Client: How does an antibody grip a patch of exposed hydrophobic side chains bordered by charged ones? The target is 4a-hydroxytetrahydrobiopterin dehydratase from Piscirickettsiaceae.

Target sequence: MNERWKLKKKPASLEARFEFNDFEKLRAFLDELAEQADLLDHHPNISFGRGHASVIIYSNSEELTEIDYALAKGIDEGFHRVTAYLQGSES

Starting antibody Fv: VH: QVQLVQSGAEVKKPGASVKVSCKASGYIRTIRALNWMRQAPGQGLEWMGWIHIHFGLKTYADKFQGRVTFTLDTSISTAYMELSRLRSDDTAVYYCARVMVLGNSGAADYWGQGTLVTVSS VL: DVVMTQSPLSLPVTLGQPASISCRSSQSLLSSDGKNYLHWYLQKPGQSPQLLIYLASNRFSGVPDRFSGSGSGTDFTLKISRVEAEDVGVYYCMQTLHAPLTFGQGTKLEIK

Structure prediction before any mutation:
Amino acid sequence: MNERWKLKKKPASLEARFEFNDFEKLRAFLDELAEQADLLDHHPNISFGRGHASVIIYSNSEELTEIDYALAKGIDEGFHRVTAYLQGSES
Amino acid sequence: QVQLVQSGAEVKKPGASVKVSCKASGYIRTIRALNWMRQAPGQGLEWMGWIHIHFGLKTYADKFQGRVTFTLDTSISTAYMELSRLRSDDTAVYYCARVMVLGNSGAADYWGQGTLVTVSS
Amino acid sequence: DVVMTQSPLSLPVTLGQPASISCRSSQSLLSSDGKNYLHWYLQKPGQSPQLLIYLASNRFSGVPDRFSGSGSGTDFTLKISRVEAEDVGVYYCMQTLHAPLTFGQGTKLEIK
Repeated sequence: MNERWKLKKKPASLEARFEFNDFEKLRAFLDELAEQADLLDHHPNISFGRGHASVIIYSNSEELTEIDYALAKGIDEGFHRVTAYLQGSES
Repeated sequence: QVQLVQSGAEVKKPGASVKVSCKASGYIRTIRALNWMRQAPGQGLEWMGWIHIHFGLKTYADKFQGRVTFTLDTSISTAYMELSRLRSDDTAVYYCARVMVLGNSGAADYWGQGTLVTVSS
Repeated sequence: DVVMTQSPLSLPVTLGQPASISCRSSQSLLSSDGKNYLHWYLQKPGQSPQLLIYLASNRFSGVPDRFSGSGSGTDFTLKISRVEAEDVGVYYCMQTLHAPLTFGQGTKLEIK
């Protein structure tokens, strides 16, 4: 699990913030999130601010479980896929 | 194939609100997001914003922020655009269009037939 | 906002002759993924816009092969190899890389 995820209690949740340079990356990220959420049947809460998406994964139980961490990992991998080209030597 | 059918033409007075519907049929599972555009008579196209179907998340163009609201009723496969505090320069044909996923292009590939909204005293 | 500038704004063409429309953006539309987020539309009289070309050079399904797109970065061109009567209308370029999404002013193609 990437260090961007903050562990919270009351209620048990994982929170993370994702930064984007442009709108096409945000579009792609939301589609990746939708795929991961459907795959695990576990759906995060999402909100937007200026140039970022904030994601909250609420546990279905009193404590975080493997499915919460699996979703966080899937979301991190989706973000990496969306932004990997930003780190390539394009020029 | 996807079809987008919009509600009929409307005539409104300045200061009123209008709510345009956009009903999807056909392969509606291919709709990840919808664009909303408008076109004033004899003029070009203007993007108003976008809504993601799965999350219901919206991005509004700054020009419309505070006056426009996008909503969904997934039980009837219908999206809505509501524009408030109408002015005469809001007279336009309003369109919904599917956001094209192929190649992450974000193009508007299937458009509704358009809804003429006329704002006059 | 990304400004999209089309040229010419009015394009009278003789049937069977080629046509060319330019679109220039105020910012590069080439993403780090190697794609150009520029699309072309035709709005025939009394109709909704229809997609012709996506990602600069890909013909959308059902679009005749007399339509082609080219360009990269800030300069893009739509070509019609042989204009037919059904090609009459207003052509728009659109960019989808930066919000707000923006269109060119349109190019009105007419048969002279």

Consultant: It has to cover the greasy surface while giving nearby charges either partners or access to water. Every structure and outcome here is a prediction, and none rests on a binding measurement. Numbering runs sequentially along each chain, without an antibody scheme.

Client: The first step puts arginine in place of Val101, lysine in place of Gly103 and serine in place of Ala108, all in the heavy chain. None of the old residues touches the target steadily.

Consultant: This variant is far superior by the score and becomes the best design so far. Heavy Arg101 forms a salt bridge with target Glu35, while the other two make no steady contact. Heavy Arg32 also gains contact with target Ala34, and heavy Val99 with target Arg27. Charge pairing plausibly helps, but the swaps come together, so none can take the credit.

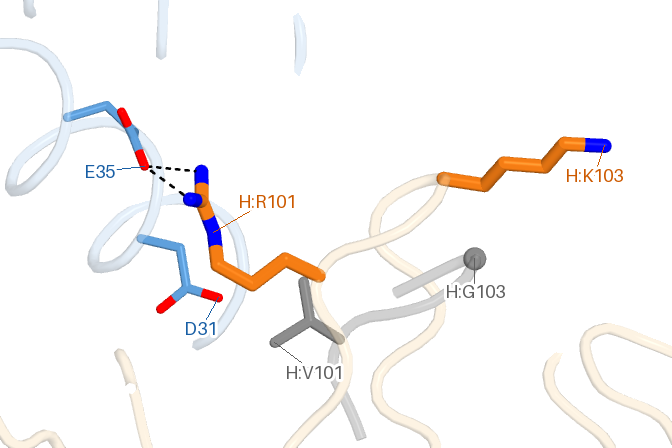
Arginine in place of heavy Val101 and lysine in place of heavy Gly103, with target Asp31 and Glu35; old side chains are gray, new ones orange and target residues blue. Only one of the repeated predictions is pictured each time, with dashes for its possible hydrogen bonds; the discussion ignores those that don't recur across predictions.

Client: What about isoleucine in place of heavy His52, which rests against target Leu30 and hydrogen-bonds to target Asp31?

Consultant: It is predicted to bind much more weakly than the best design so far. No reliable bound arrangement emerges. Histidine probably suits this boundary between greasy and charged surface because it offers both a ring and a hydrogen bond.

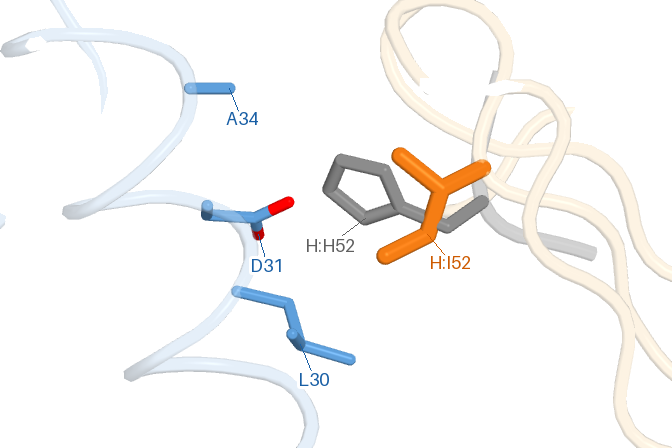
Isoleucine in place of heavy His52, with target Leu30, Asp31 and Ala34.

Client: And asparagine in place of heavy Trp50? The tryptophan lies against target Phe23, Arg27 and Leu30.

Consultant: That swap is predicted to be very harmful. The antibody cannot be placed with confidence, presumably because a small polar amide cannot cover the surface that the broad indole ring does.

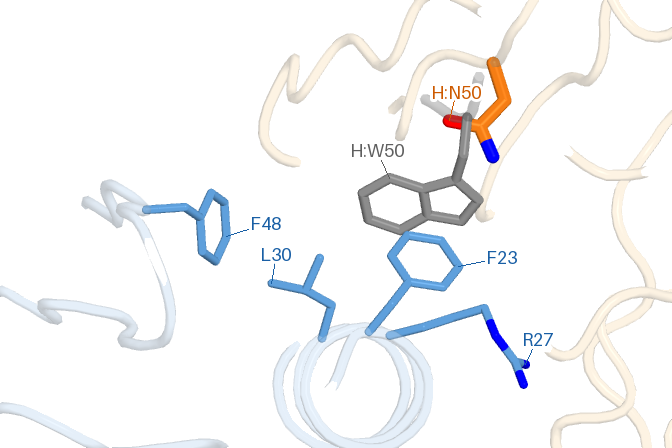
Asparagine in place of heavy Trp50, with target Phe23, Arg27, Leu30 and Phe48.

Client: Light Asp33 forms a salt bridge with target Lys25 but sits near the like charge of target Glu24. How does histidine in its place fare?

Consultant: By the score, it is inferior. The histidine hydrogen-bonds to the backbone of target Val82 and touches target Tyr85, but the salt bridge goes, as does some heavy-chain packing against target Arg27 and Glu35. Those losses seem to outweigh any relief from repulsion.

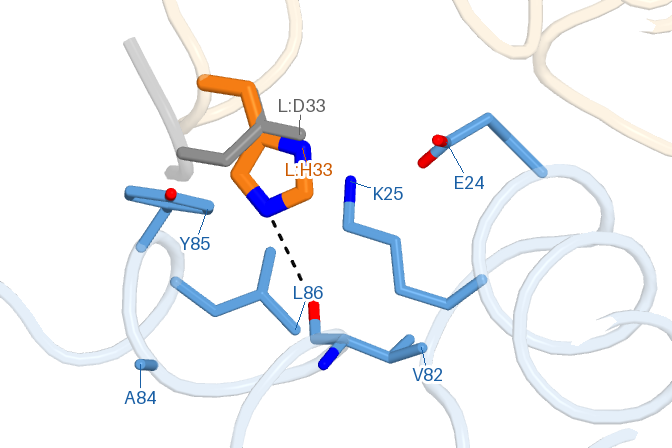
Histidine in place of light Asp33, with target Glu24, Lys25, Val82 and Tyr85.

Client: Next is lysine in place of light Leu101, which touches target Phe23.

Consultant: Much weaker binding is predicted. The complex is too uncertain to describe, but burying a charge against a phenyl ring in a nonpolar setting is likely to be costly.

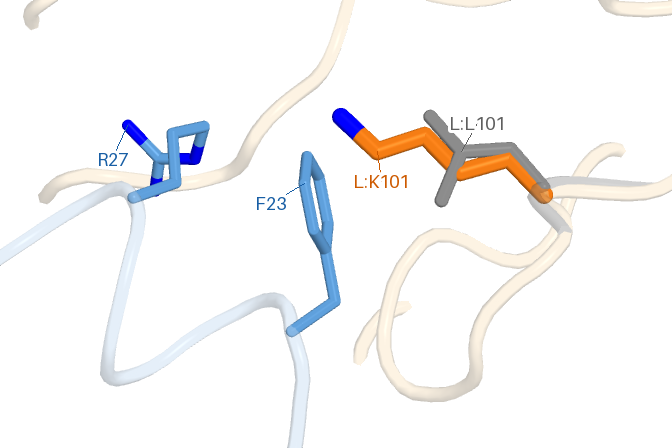
Lysine in place of light Leu101, overlaid on the earlier design's pose, with target Phe23 and Arg27.

Client: What of asparagine in place of heavy Arg32? On the target, the arginine contacts Asp31 and Ala34 and forms salt bridges with Glu35 and Asp38.

Consultant: The swap is predicted to be harmful. Asparagine hydrogen-bonds to target Asp31, and other hydrogen bonds appear elsewhere, but the arginine's salt bridges vanish and heavy Arg101 also lets go of target Glu35. This acidic stretch apparently prefers a long, positive side chain.

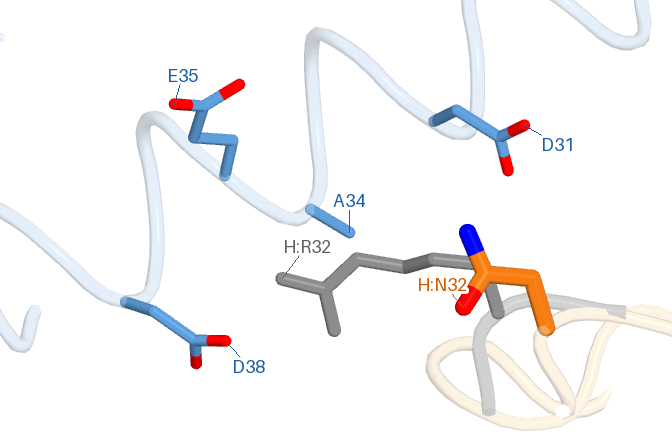
Asparagine in place of heavy Arg32, with target Asp31, Ala34, Glu35 and Asp38.

Client: Suppose the heavy chain takes isoleucine in place of that same Arg32, histidine in place of Asn104 and valine in place of Ser105. The asparagine touches target Ala28 and has a backbone hydrogen bond with target Arg27, which the serine only grazes.

Consultant: The combination is far inferior by the score. It yields no trustworthy structure. Isoleucine cannot form the arginine's salt bridges, which may contribute, but the three effects cannot be separated.

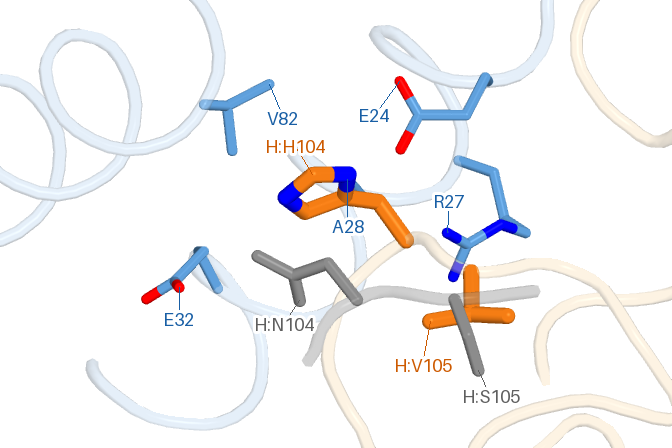
Histidine in place of heavy Asn104 and valine in place of heavy Ser105, overlaid on the earlier design's pose, with target Glu24, Arg27 and Ala28.

Client: How about isoleucine in place of heavy Phe55, whose ring nestles among target Leu30, Leu33, Ala34 and Ile46?

Consultant: This variant is predicted to bind far more weakly. Its position on the target is unresolved. Both residues are hydrophobic, so the ring's reach and flat shape probably matter.

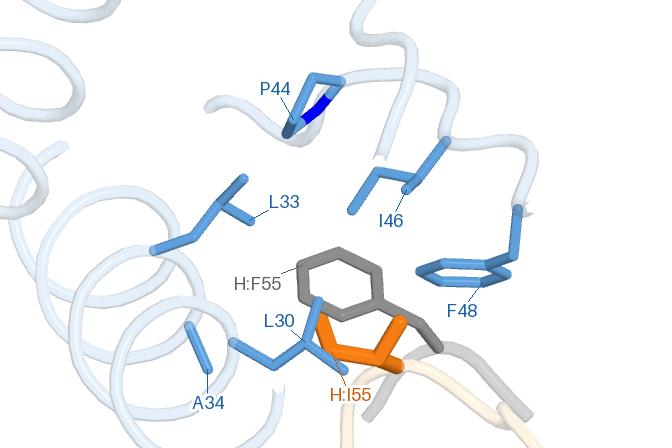
Isoleucine in place of heavy Phe55, with target Leu30, Leu33, Ala34 and Ile46.

Client: The next step puts arginine in place of heavy Thr59, which just brushes target Phe23 and Phe48.

Consultant: Tighter binding is predicted, and this becomes the best design so far. The arginine lies against target Phe23 and hydrogen-bonds to the backbone of target Gly49. Its length seems to close a gap that threonine leaves open.

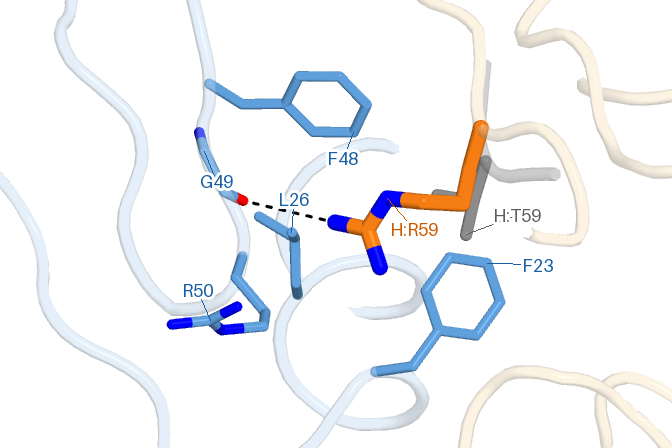
Arginine in place of heavy Thr59, with target Phe23, Phe48 and Gly49.

Client: And tyrosine in place of heavy Phe55? In this design the ring touches target Leu33, Ala34, Pro44 and Ile46.

Consultant: It is far inferior by the score. Tyrosine keeps those contacts and hydrogen-bonds to target His43. Elsewhere, target Arg50 pairs with heavy Asp62 but comes close to the like charge of heavy Arg59, and some packing on target Asp22 and Arg27 is lost. The contacts do not clearly explain so large a drop; the hydroxyl may be costly to bury.

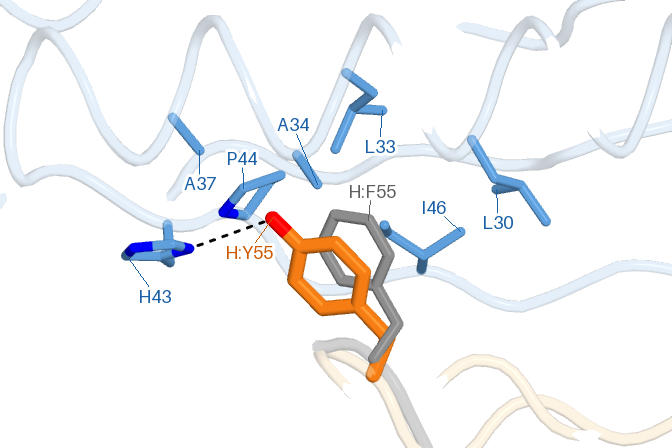
Tyrosine in place of heavy Phe55, with target Leu33, Ala34, His43, Pro44 and Ile46.

Client: What happens with serine in place of heavy Ala33, which has no steady contact with the target?

Consultant: That is predicted to be helpful, and it is carried into the best design so far. Serine makes no steady contact either. Light Asp33 gains a backbone hydrogen bond with target Leu86 and light Tyr37 bonds to target Lys25, while heavy Asn104 loses its bond with target Arg27. The effect looks indirect, perhaps a shift in how the loops sit.

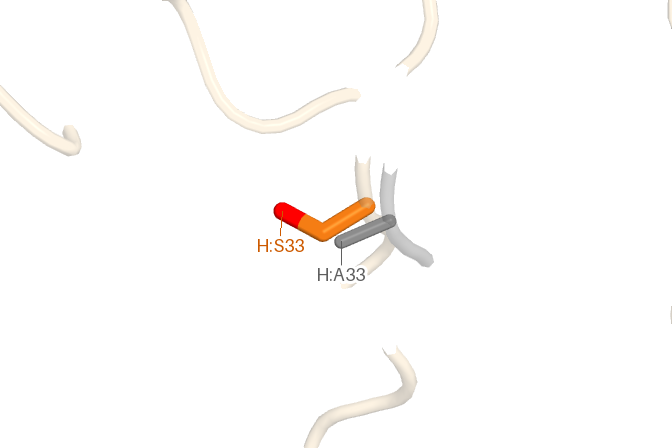
Serine in place of heavy Ala33, with no target residue near enough to draw.

Client: Then comes serine in place of heavy Gly106, which skims target Glu24 and Arg27.

Consultant: The two designs are about level by the score, so glycine stays. Serine has no lasting target contact, and heavy Asn104 slips off target Ala28, apparently at little cost.

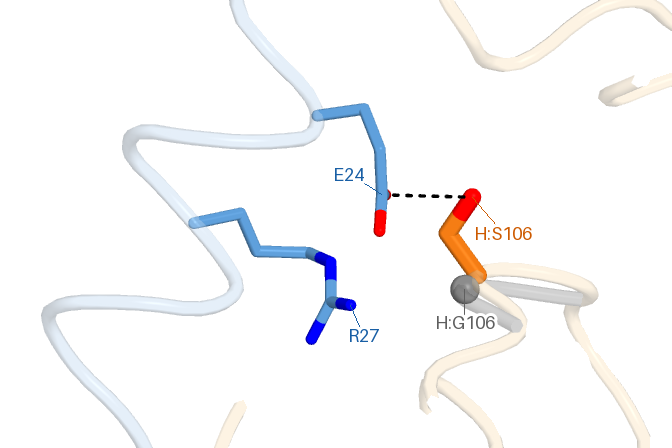
Serine in place of heavy Gly106, with target Glu24 and Arg27.

Client: Consider lysine in place of heavy Arg32, phenylalanine in place of heavy Leu57 and glutamate in place of light Tyr37. On the target, the arginine pairs with Glu35 and Asp38, the leucine meets Leu30, Ile46 and Phe48, and the tyrosine touches Glu24 and bonds to Lys25.

Consultant: Together they are predicted to be very harmful. Lysine touches target Asp31 but makes neither salt bridge, phenylalanine keeps the leucine's partners, and glutamate sets a negative charge beside target Glu24. Hydrogen bonds to target Lys25, His43 and Gly49 also go. Lost pairing and added repulsion are plausible causes, though no swap is isolated.

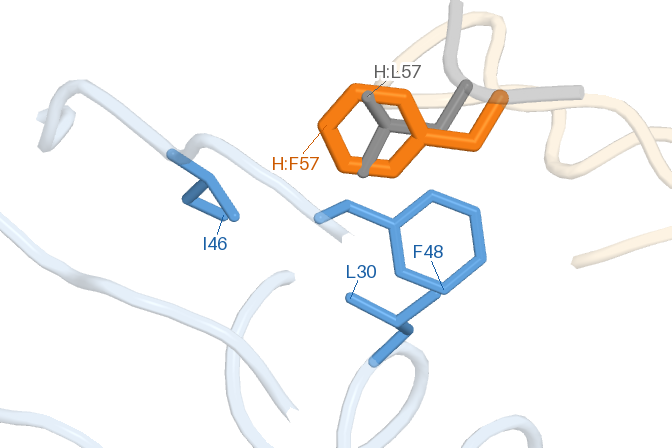
Phenylalanine in place of heavy Leu57, with target Leu30, Ile46 and Phe48.

Client: What about methionine in place of heavy Lys58, which scarcely reaches target Phe48?

Consultant: It is predicted to be harmless, but brings no gain and is not kept. Methionine's contact is just as marginal, suggesting that this side chain contributes little.

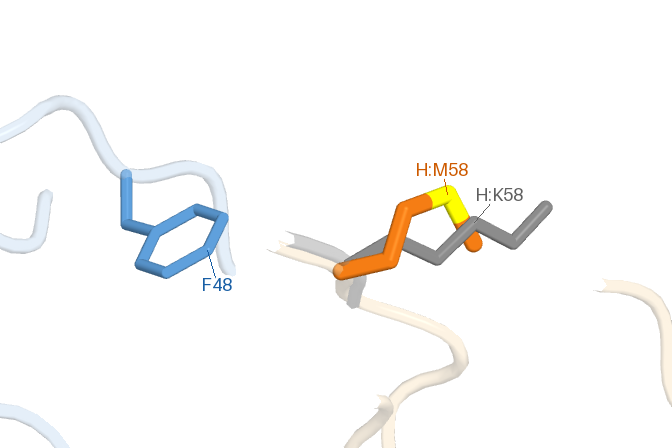
Methionine in place of heavy Lys58, with target Phe48.

Client: And serine in place of heavy Leu102, which holds no steady contact with the target?

Consultant: Predicted binding is essentially unchanged, and leucine stays. Serine does not engage the target either, which probably explains the indifference.

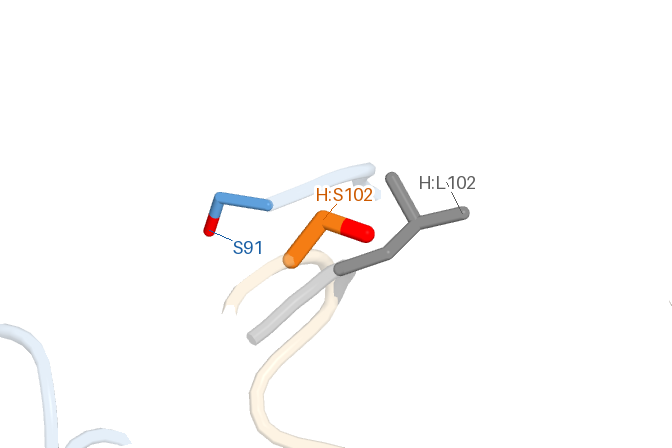
Serine in place of heavy Leu102, with target Ser91.

Client: Which design comes out best overall?

Consultant: The one whose heavy chain has serine in place of Ala33, arginine in place of both Thr59 and Val101, lysine in place of Gly103 and serine in place of Ala108. It is far superior to the start by the score, and its interface is predicted with confidence.

Its sequence: VH: QVQLVQSGAEVKKPGASVKVSCKASGYIRTIRSLNWMRQAPGQGLEWMGWIHIHFGLKRYADKFQGRVTFTLDTSISTAYMELSRLRSDDTAVYYCARVMRLKNSGASDYWGQGTLVTVSS VL: DVVMTQSPLSLPVTLGQPASISCRSSQSLLSSDGKNYLHWYLQKPGQSPQLLIYLASNRFSGVPDRFSGSGSGTDFTLKISRVEAEDVGVYYCMQTLHAPLTFGQGTKLEIK

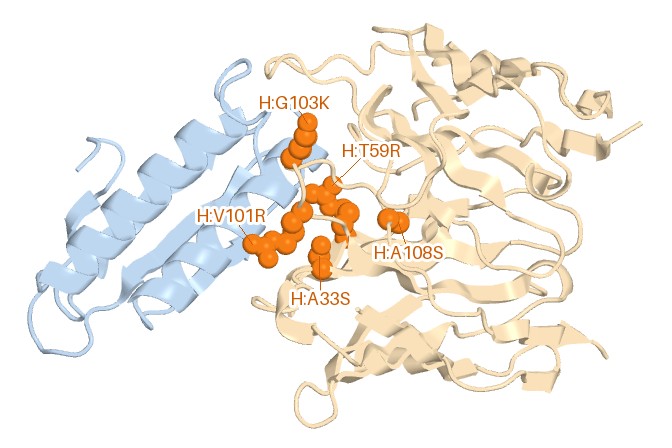
The whole final complex, with the target pale blue, the binder pale orange and side chains that differ from the start as orange spheres.

Client: So what does this target want from a binder?

Consultant: The predictions favor a closely fitted nonpolar cover over target Phe23, Leu30, Leu33, Ile46 and Phe48. Heavy Trp50, heavy Phe55 and light Leu101 provide it, along with heavy Leu57, which is never varied alone. At its edge, they favor side chains that both pack and hydrogen-bond, namely heavy His52 and Arg59.

Around that center, they favor complementary charge: heavy Arg32 facing target Glu35 and Asp38, possibly aided by heavy Arg101, and light Asp33 facing target Lys25. Heavy Ser33 is preferred too, apparently indirectly, while heavy positions 58, 102 and 106 tolerate the swaps tried.

They argue against shrinking the aromatic residues, adding a charge or hydroxyl to the nonpolar cover, giving up salt bridges for hydrogen bonds and, less certainly, placing another acid beside target Glu24.